# Minibinder mutations against 1,4-dihydroxy-2-naphthoyl-CoA hydrolase

Target, 1,4-dihydroxy-2-naphthoyl-CoA hydrolase from Ignavibacteriota (possibly one domain): MFTIKRKINFFDCDPAGIIFYSRIFEFCHSAYEEMISSFQIKENYWKNYDYVVPIIHSESEYVKPIKYGDEITINVQVSQLRDSSFELTYTIKKEKVLCSHAKTVHVFVDKKSWKKKEMYKDLKDGLKKHVI

Starting binder, 86 residues: GEEEEEVETVDLSVPPPRVPQSDKPLKVSLDVEIVNDDGDNPEIVVRVKYENADRETKRLLARSFVQVLVRLQRFSPKATVIIHLS

The predicted pose of the binder on its target:
Amino acid sequence: MFTIKRKINFFDCDPAGIIFYSRIFEFCHSAYEEMISSFQIKENYWKNYDYVVPIIHSESEYVKPIKYGDEITINVQVSQLRDSSFELTYTIKKEKVLCSHAKTVHVFVDKKSWKKKEMYKDLKDGLKKHVI
Amino acid sequence: GEEEEEVETVDLSVPPPRVPQSDKPLKVSLDVEIVNDDGDNPEIVVRVKYENADRETKRLLARSFVQVLVRLQRFSPKATVIIHLS
Repeated sequence: MFTIKRKINFFDCDPAGIIFYSRIFEFCHSAYEEMISSFQIKENYWKNYDYVVPIIHSESEYVKPIKYGDEITINVQVSQLRDSSFELTYTIKKEKVLCSHAKTVHVFVDKKSWKKKEMYKDLKDGLKKHVI
Repeated sequence: GEEEEEVETVDLSVPPPRVPQSDKPLKVSLDVEIVNDDGDNPEIVVRVKYENADRETKRLLARSFVQVLVRLQRFSPKATVIIHLS
């Protein structure tokens, strides 16, 4: 399981002081980026001429509001790991209370052919560390 | 034309932006299809589905969910984005 903490800023929130719903995707993506960074992949995972890793499905459930000034903990786990794709699950908690959870499906795609291909070993090995 | 800004009174009867007040939490799912038809301008089709949201909430939120998802994936600025809401 990969974990980060984040404080909720004023500009993340609507006039009532509650985060905009779409910010959950940004917080989850930030955790995903830090998890990938921890794998120390030699290529720039986000910008290279070989592959892209697009998200083809995203979902979220909003259980309790997150407000200005809250500190949240974001936990990332790999709920499915396949040869050319993986599924991430996220839990977002304030202290120990579940506020939201999300899920994203990622596909490893060759840039030239625009067809999925098998993930390289360094990415697979990193993801295996966080499999449920 | 620009509208002049008037002094506004706070209308306490206007509800704040939505927080679920029911026993059922808001759920959102987005399915993304990237249509690469050999043109310089790919199409991105996003299907947005909600649970436990009324119609006006669906309309208000759909653009923000899709804009965030599109921006995070660094799609071409020339890409056409089509949103299907259900």

The site centers on an exposed target strand running from I56 to Y62. The binder's second strand pairs with it through backbone hydrogen bonds from L26, V28, L30 and V32. Alongside, the binder's first helix lies against target Y21, S22, F25, E26 and H29, while binder I34 rests on target P54 and W114.

All structures and outcomes here are computed, so they describe predicted interface quality with no experiment behind them. Each variant is built on and compared with the reference, the best design up to that point.

## R18E and V32I

With R18E and V32I, the binder is far more likely to bind, by the model. Binder I32, on the pairing strand, keeps valine's backbone hydrogen bond and packing with target I56, and now also reaches I55 and H57. Isoleucine suits a strand and offers an extra carbon for packing.

In the binder's N-terminal loop, R18 only grazes target Y21, whereas E18 lies against F20. Binder V19 gains a backbone hydrogen bond with target Y21, and binder P20 settles on target D14 and F20, though binder P25 leaves target E61. Either mutation or both could account for the gain. This variant becomes the reference.

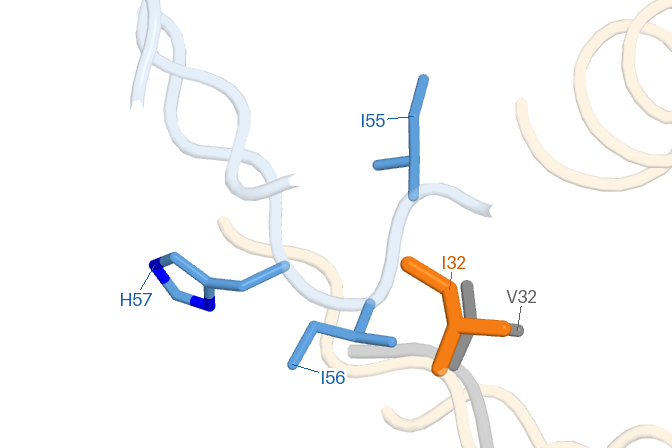
V32I beside target I55, I56 and H57, with the old side chain gray, the new one orange and target residues blue. Throughout, dashed lines are the polar contacts of just the one model drawn; the text goes by what most predictions agree on, which may be fewer bonds.

## L72I

L72I scores about level with the reference. In the binder's first helix, either isomer lies against target F25 and H29, so this patch seems to accept both hydrophobic shapes. A new backbone hydrogen bond from binder I34 to target W114 brings no evident benefit. L72 stays.

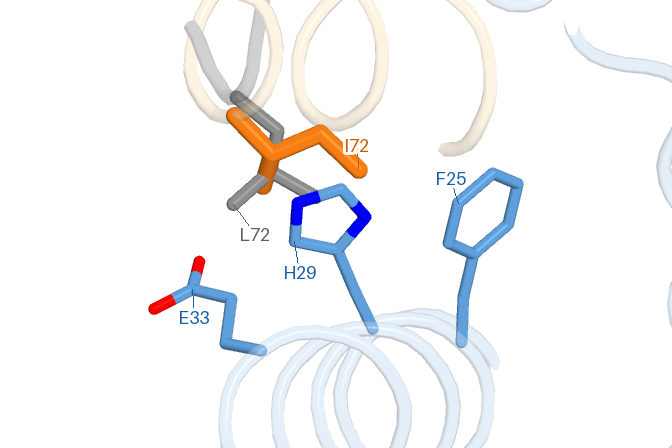
L72I with target F25, H29 and E33.

## Q73Y

Q73Y is computed to be unfavorable. At the end of the binder's first helix, glutamine donates a hydrogen bond to the backbone of target I55. Tyrosine also bonds there and adds packing against P54 and I55, so the contacts do not explain the decline. The rigid ring may fit less comfortably than a flexible amide. Q73 is retained.

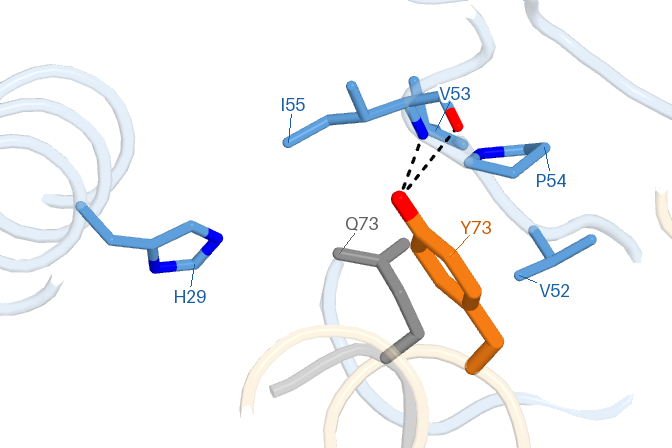
Q73Y with target H29, V52, V53, P54 and I55.

## L61I

The model sees little difference with L61I. Both side chains reach from the binder's first helix to target Y21, offering similar nonpolar surface to its ring. Binder F65 picks up contact with target S22, but the reference keeps L61.

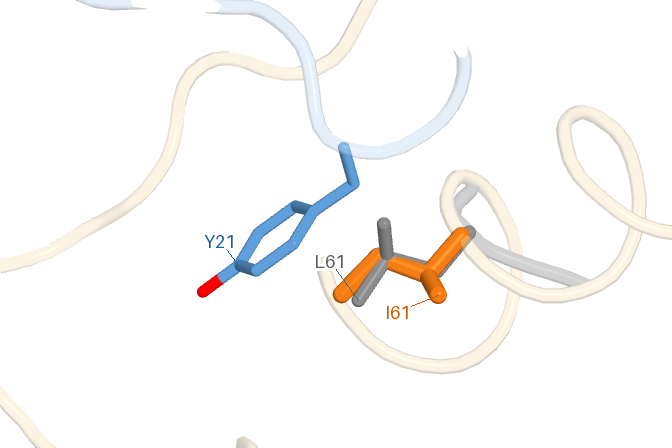
L61I next to target Y21.

## F75Y

F75Y scores above the reference. In the loop after the binder's first helix, phenylalanine has no lasting target contact, and tyrosine just brushes target P54. Nearby, binder L72 gains packing against target E26, and binder Q73 gains a hydrogen bond to target H29. The benefit may be indirect, through a better seating of the helix end. Y75 is carried forward.

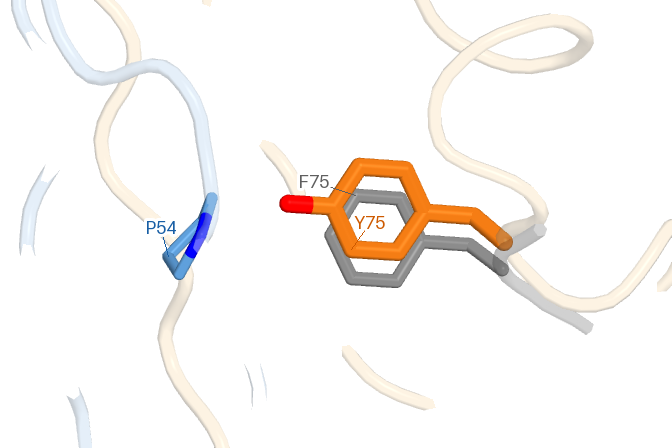
F75Y near target P54.

## V28M and R74F

Together, V28M and R74F make the design less likely to bind, by the model. Binder M28 preserves the backbone bond with target S60, although methionine generally favors strands less than valine does. At binder loop position 74, a faint arginine contact with target W46 gives way to faint phenylalanine contacts with V52 and W114.

Binder V68 gains target F25, but binder I32 loses target H57 and binder L72 loses target E26. Those losses may matter, though neither mutation can be singled out. Both are dropped.

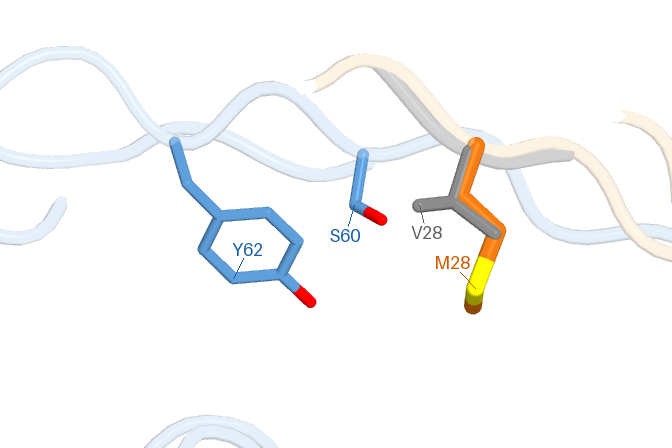
V28M with target S60 and Y62.

## E18R and Q21A

The pair E18R and Q21A scores far below the reference. Restoring arginine at binder position 18 trades packing on target F20 for a salt bridge with D14. In the same loop, binder Q21 makes a backbone bond with target I19, nestles against I19, Y21 and P65, and hydrogen-bonds to the backbone of K64 and I66. Alanine holds none of these steadily.

Losing that anchor is a plausible cause, though the arginine may contribute, and the salt bridge does not rescue the pair. The reference stands.

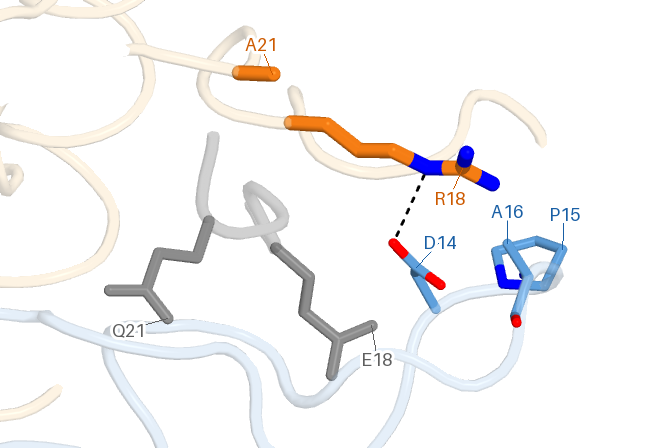
Q21A and E18R with target D14, P15 and A16, the old binder laid onto the new pose.

## E18S and D23E

E18S with D23E is computed to be strongly unfavorable. Binder S18 touches and hydrogen-bonds to target D14 instead of resting on F20. Further along the loop, binder D23 skims target P65, while E23 makes no stable contact.

The loop rearranges: binder V19 loses its backbone bond with target Y21, and binder P20 leaves target D14 and F20. New contacts from binder P16, V19 and P25 apparently do not compensate. This suggests that the loop's placement matters, without showing which mutation disturbs it. Neither is kept.

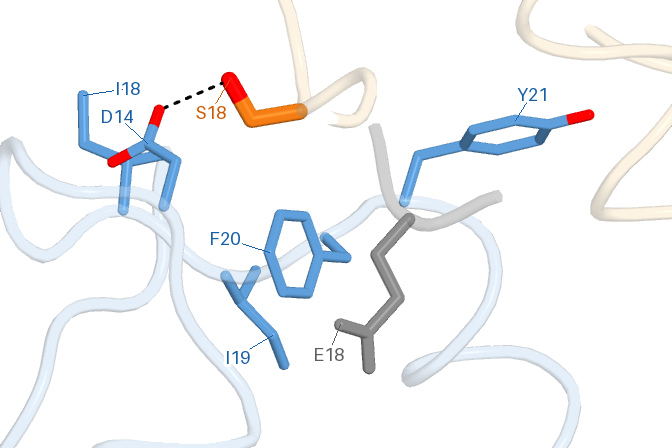
E18S with target D14, I18, I19, F20 and Y21, the old binder laid onto the new pose.

## L30F and I34A

The variant carrying L30F and I34A scores below the reference. On the binder's pairing strand, F30 retains the backbone-mediated bonds to target H57 and S58 and adds packing on S58. A34, however, loses isoleucine's packing against target P54 and W114 and its backbone bond to W114. Binder I32 and L72 also lose target H57 and E26, respectively.

Alanine is probably too short to cover the proline and indole rings, but a cost from F30 cannot be excluded. Both mutations are discarded.

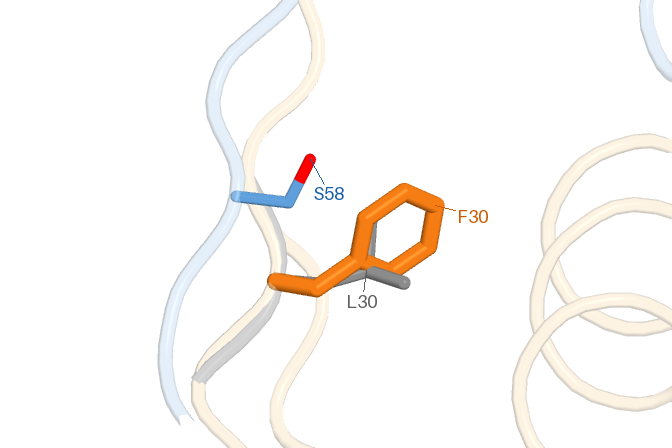
L30F beside target S58.

## Y50A and F65H

Combining Y50A and F65H is computed to be favorable. Position 50, on the binder's third strand, has no sustained target contact with either residue. In the first helix, binder F65 sits among target Y21, F25 and Y62. Histidine gives up Y21, keeps the other rings and adds a hydrogen bond to Y62. Binder S29 also gains target E59, and binder V68 gains target F25.

A ring that can both pack and hydrogen-bond plausibly suits this tyrosine-lined patch, though Y50A could act through the binder's fold. Both mutations enter the reference.

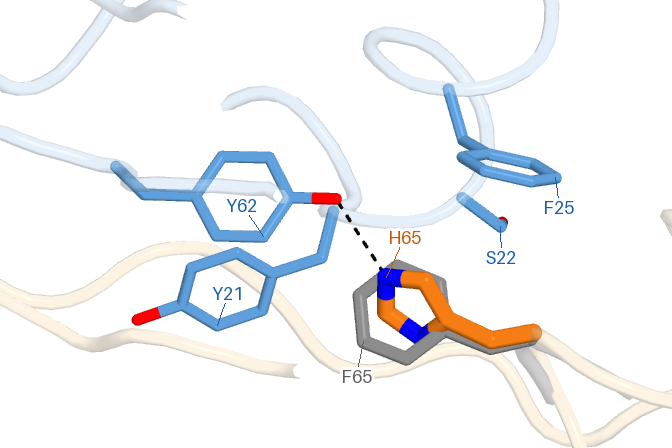
F65H among target Y21, S22, F25 and Y62.

## D37N and V68A

D37N plus V68A leaves the predicted chance of binding about the same. In a binder loop, N37 reaches target W114, which aspartate does not steadily touch. On the helix, binder A68 keeps valine's contact with target F25 but loses E26. The changes may be individually minor or may offset each other. Neither is adopted.

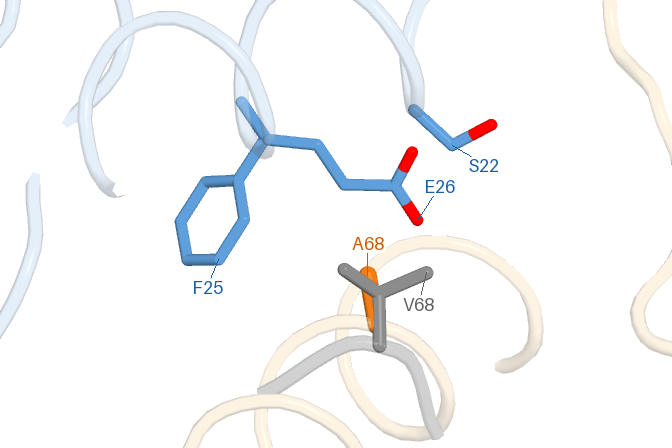
V68A with target S22, F25 and E26.

## V14K and D37N

V14K with D37N also scores close to the reference. Binder loop position 14 makes no regular target contact as valine or lysine. Binder N37 again meets target W114, so this peripheral contact appears to add little. The reference is unchanged.

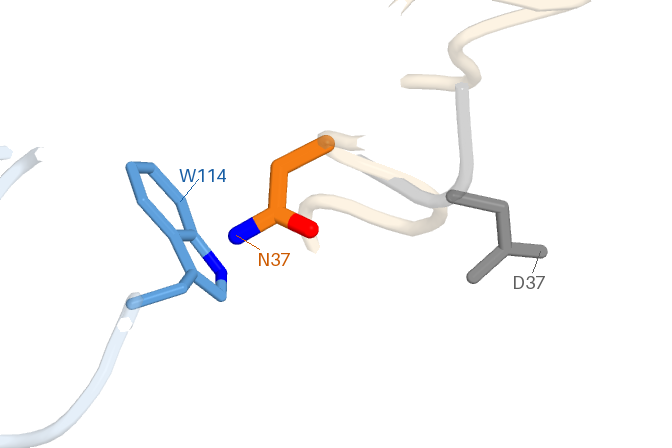
D37N near target W114, the old binder laid onto the new pose.

## G39E and R63A

G39E and R63A together are computed to be neutral. Neither binder position, 39 in a loop or 63 in the first helix, engages the target before or after. That may be why making the binder more negative here has little effect. Neither mutation is carried forward.

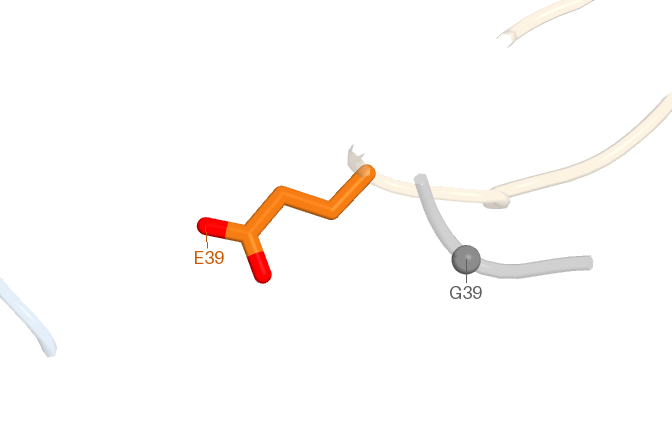
G39E, the old binder laid onto the new pose, with no target residue close enough to draw.

## V14K

On its own, V14K scores on a par with the reference. This binder loop position again forms no persistent contact, leaving the added charge without a target partner. V14 stays.

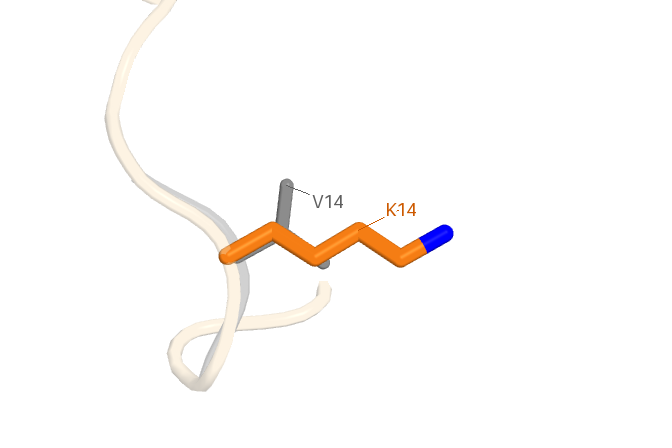
V14K, with no target residue close enough to draw.

## V28T and L72E

V28T with L72E is much less likely to bind, by the model, which cannot place this binder reliably. In the reference, binder V28 pairs with target S60, and binder L72 lies against target E26 and H29.

Glutamate at 72 would put a negative charge beside target E26, on a patch that accepts leucine or isoleucine. Threonine at 28 keeps valine's branched shape but adds polarity. Charge repulsion is a reasonable guess, but there is no dependable pose or single mutation to confirm it. Both are rejected.

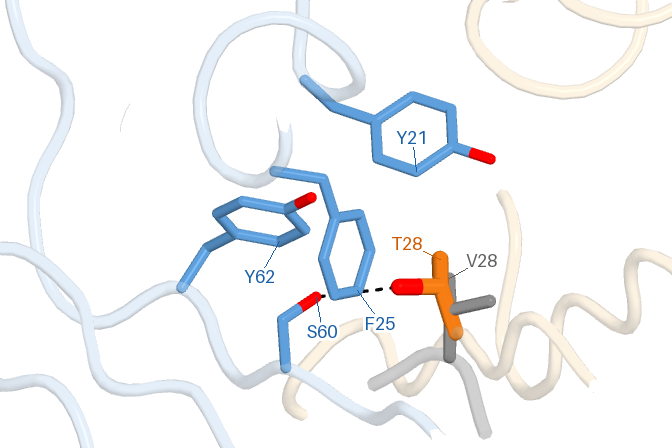
V28T with target Y21, F25, S60 and Y62.

## Q21P

Q21P scores far below the reference. Proline has neither a backbone NH nor a side-chain amide, and binder P21 loses glutamine's hydrogen bonds to target I19, K64 and I66. It lies against target I18 and F20 instead, while binder P20 loses target D14 and F20, and binder S29 loses target E59.

This single mutation shows that position 21 is sensitive. Together with the alanine variant, it suggests that glutamine anchors the loop, although proline's rigidity may add to the damage. Q21 stays.

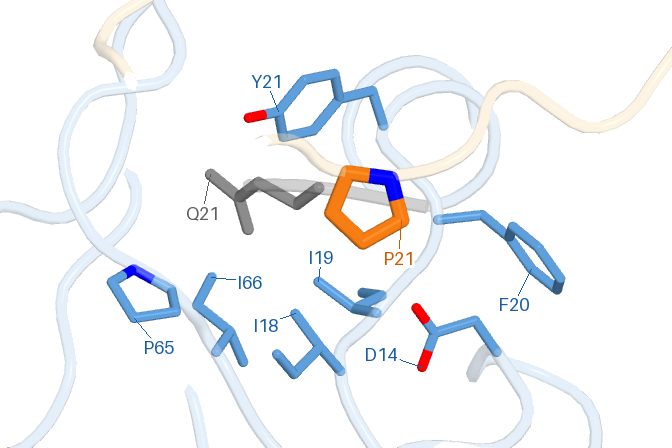
Q21P with target D14, I18, I19, F20, Y21, P65 and I66.

## Final design

The best design carries R18E, V32I, Y50A, F65H and F75Y. It scores far above the starting binder, and its predicted interface is confident.

Final sequence: GEEEEEVETVDLSVPPPEVPQSDKPLKVSLDIEIVNDDGDNPEIVVRVKAENADRETKRLLARSHVQVLVRLQRYSPKATVIIHLS

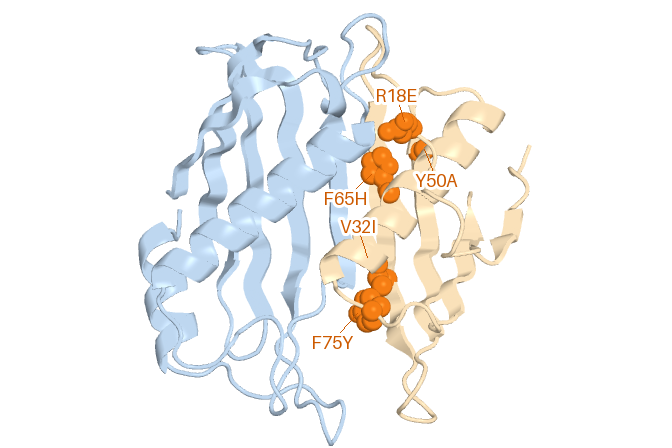
The final complex, with the target pale blue, the binder pale orange and side chains that differ from the start as orange spheres.

## What the predictions favor

The predictions favor a binder strand that pairs with target I56, S58, S60 and Y62 through binder positions 32, 30, 28 and 26. Branched hydrophobic side chains appear to suit it, with I32 against target I55 to H57 and I34 covering target P54 and W114.

The binder's N-terminal loop does best with Q21 bonding to the target backbone, V19 paired with target Y21, and E18 and P20 against target F20. On the binder helix, leucine or isoleucine serves at 61 and 72. The favored design also has H65 bonding to target Y62, Q73 bonding to target H29 and I55, and Y75 just beyond the helix. Support for E18, I32 and H65 comes only from paired mutations.

The predictions argue against proline at binder position 21 and tyrosine at 73. Less certainly, they disfavor alanine at 21 or 34, arginine or serine at 18, and a negative charge at 72. The mutations tried at binder positions 14, 37, 39 and 63 offer no computed gain.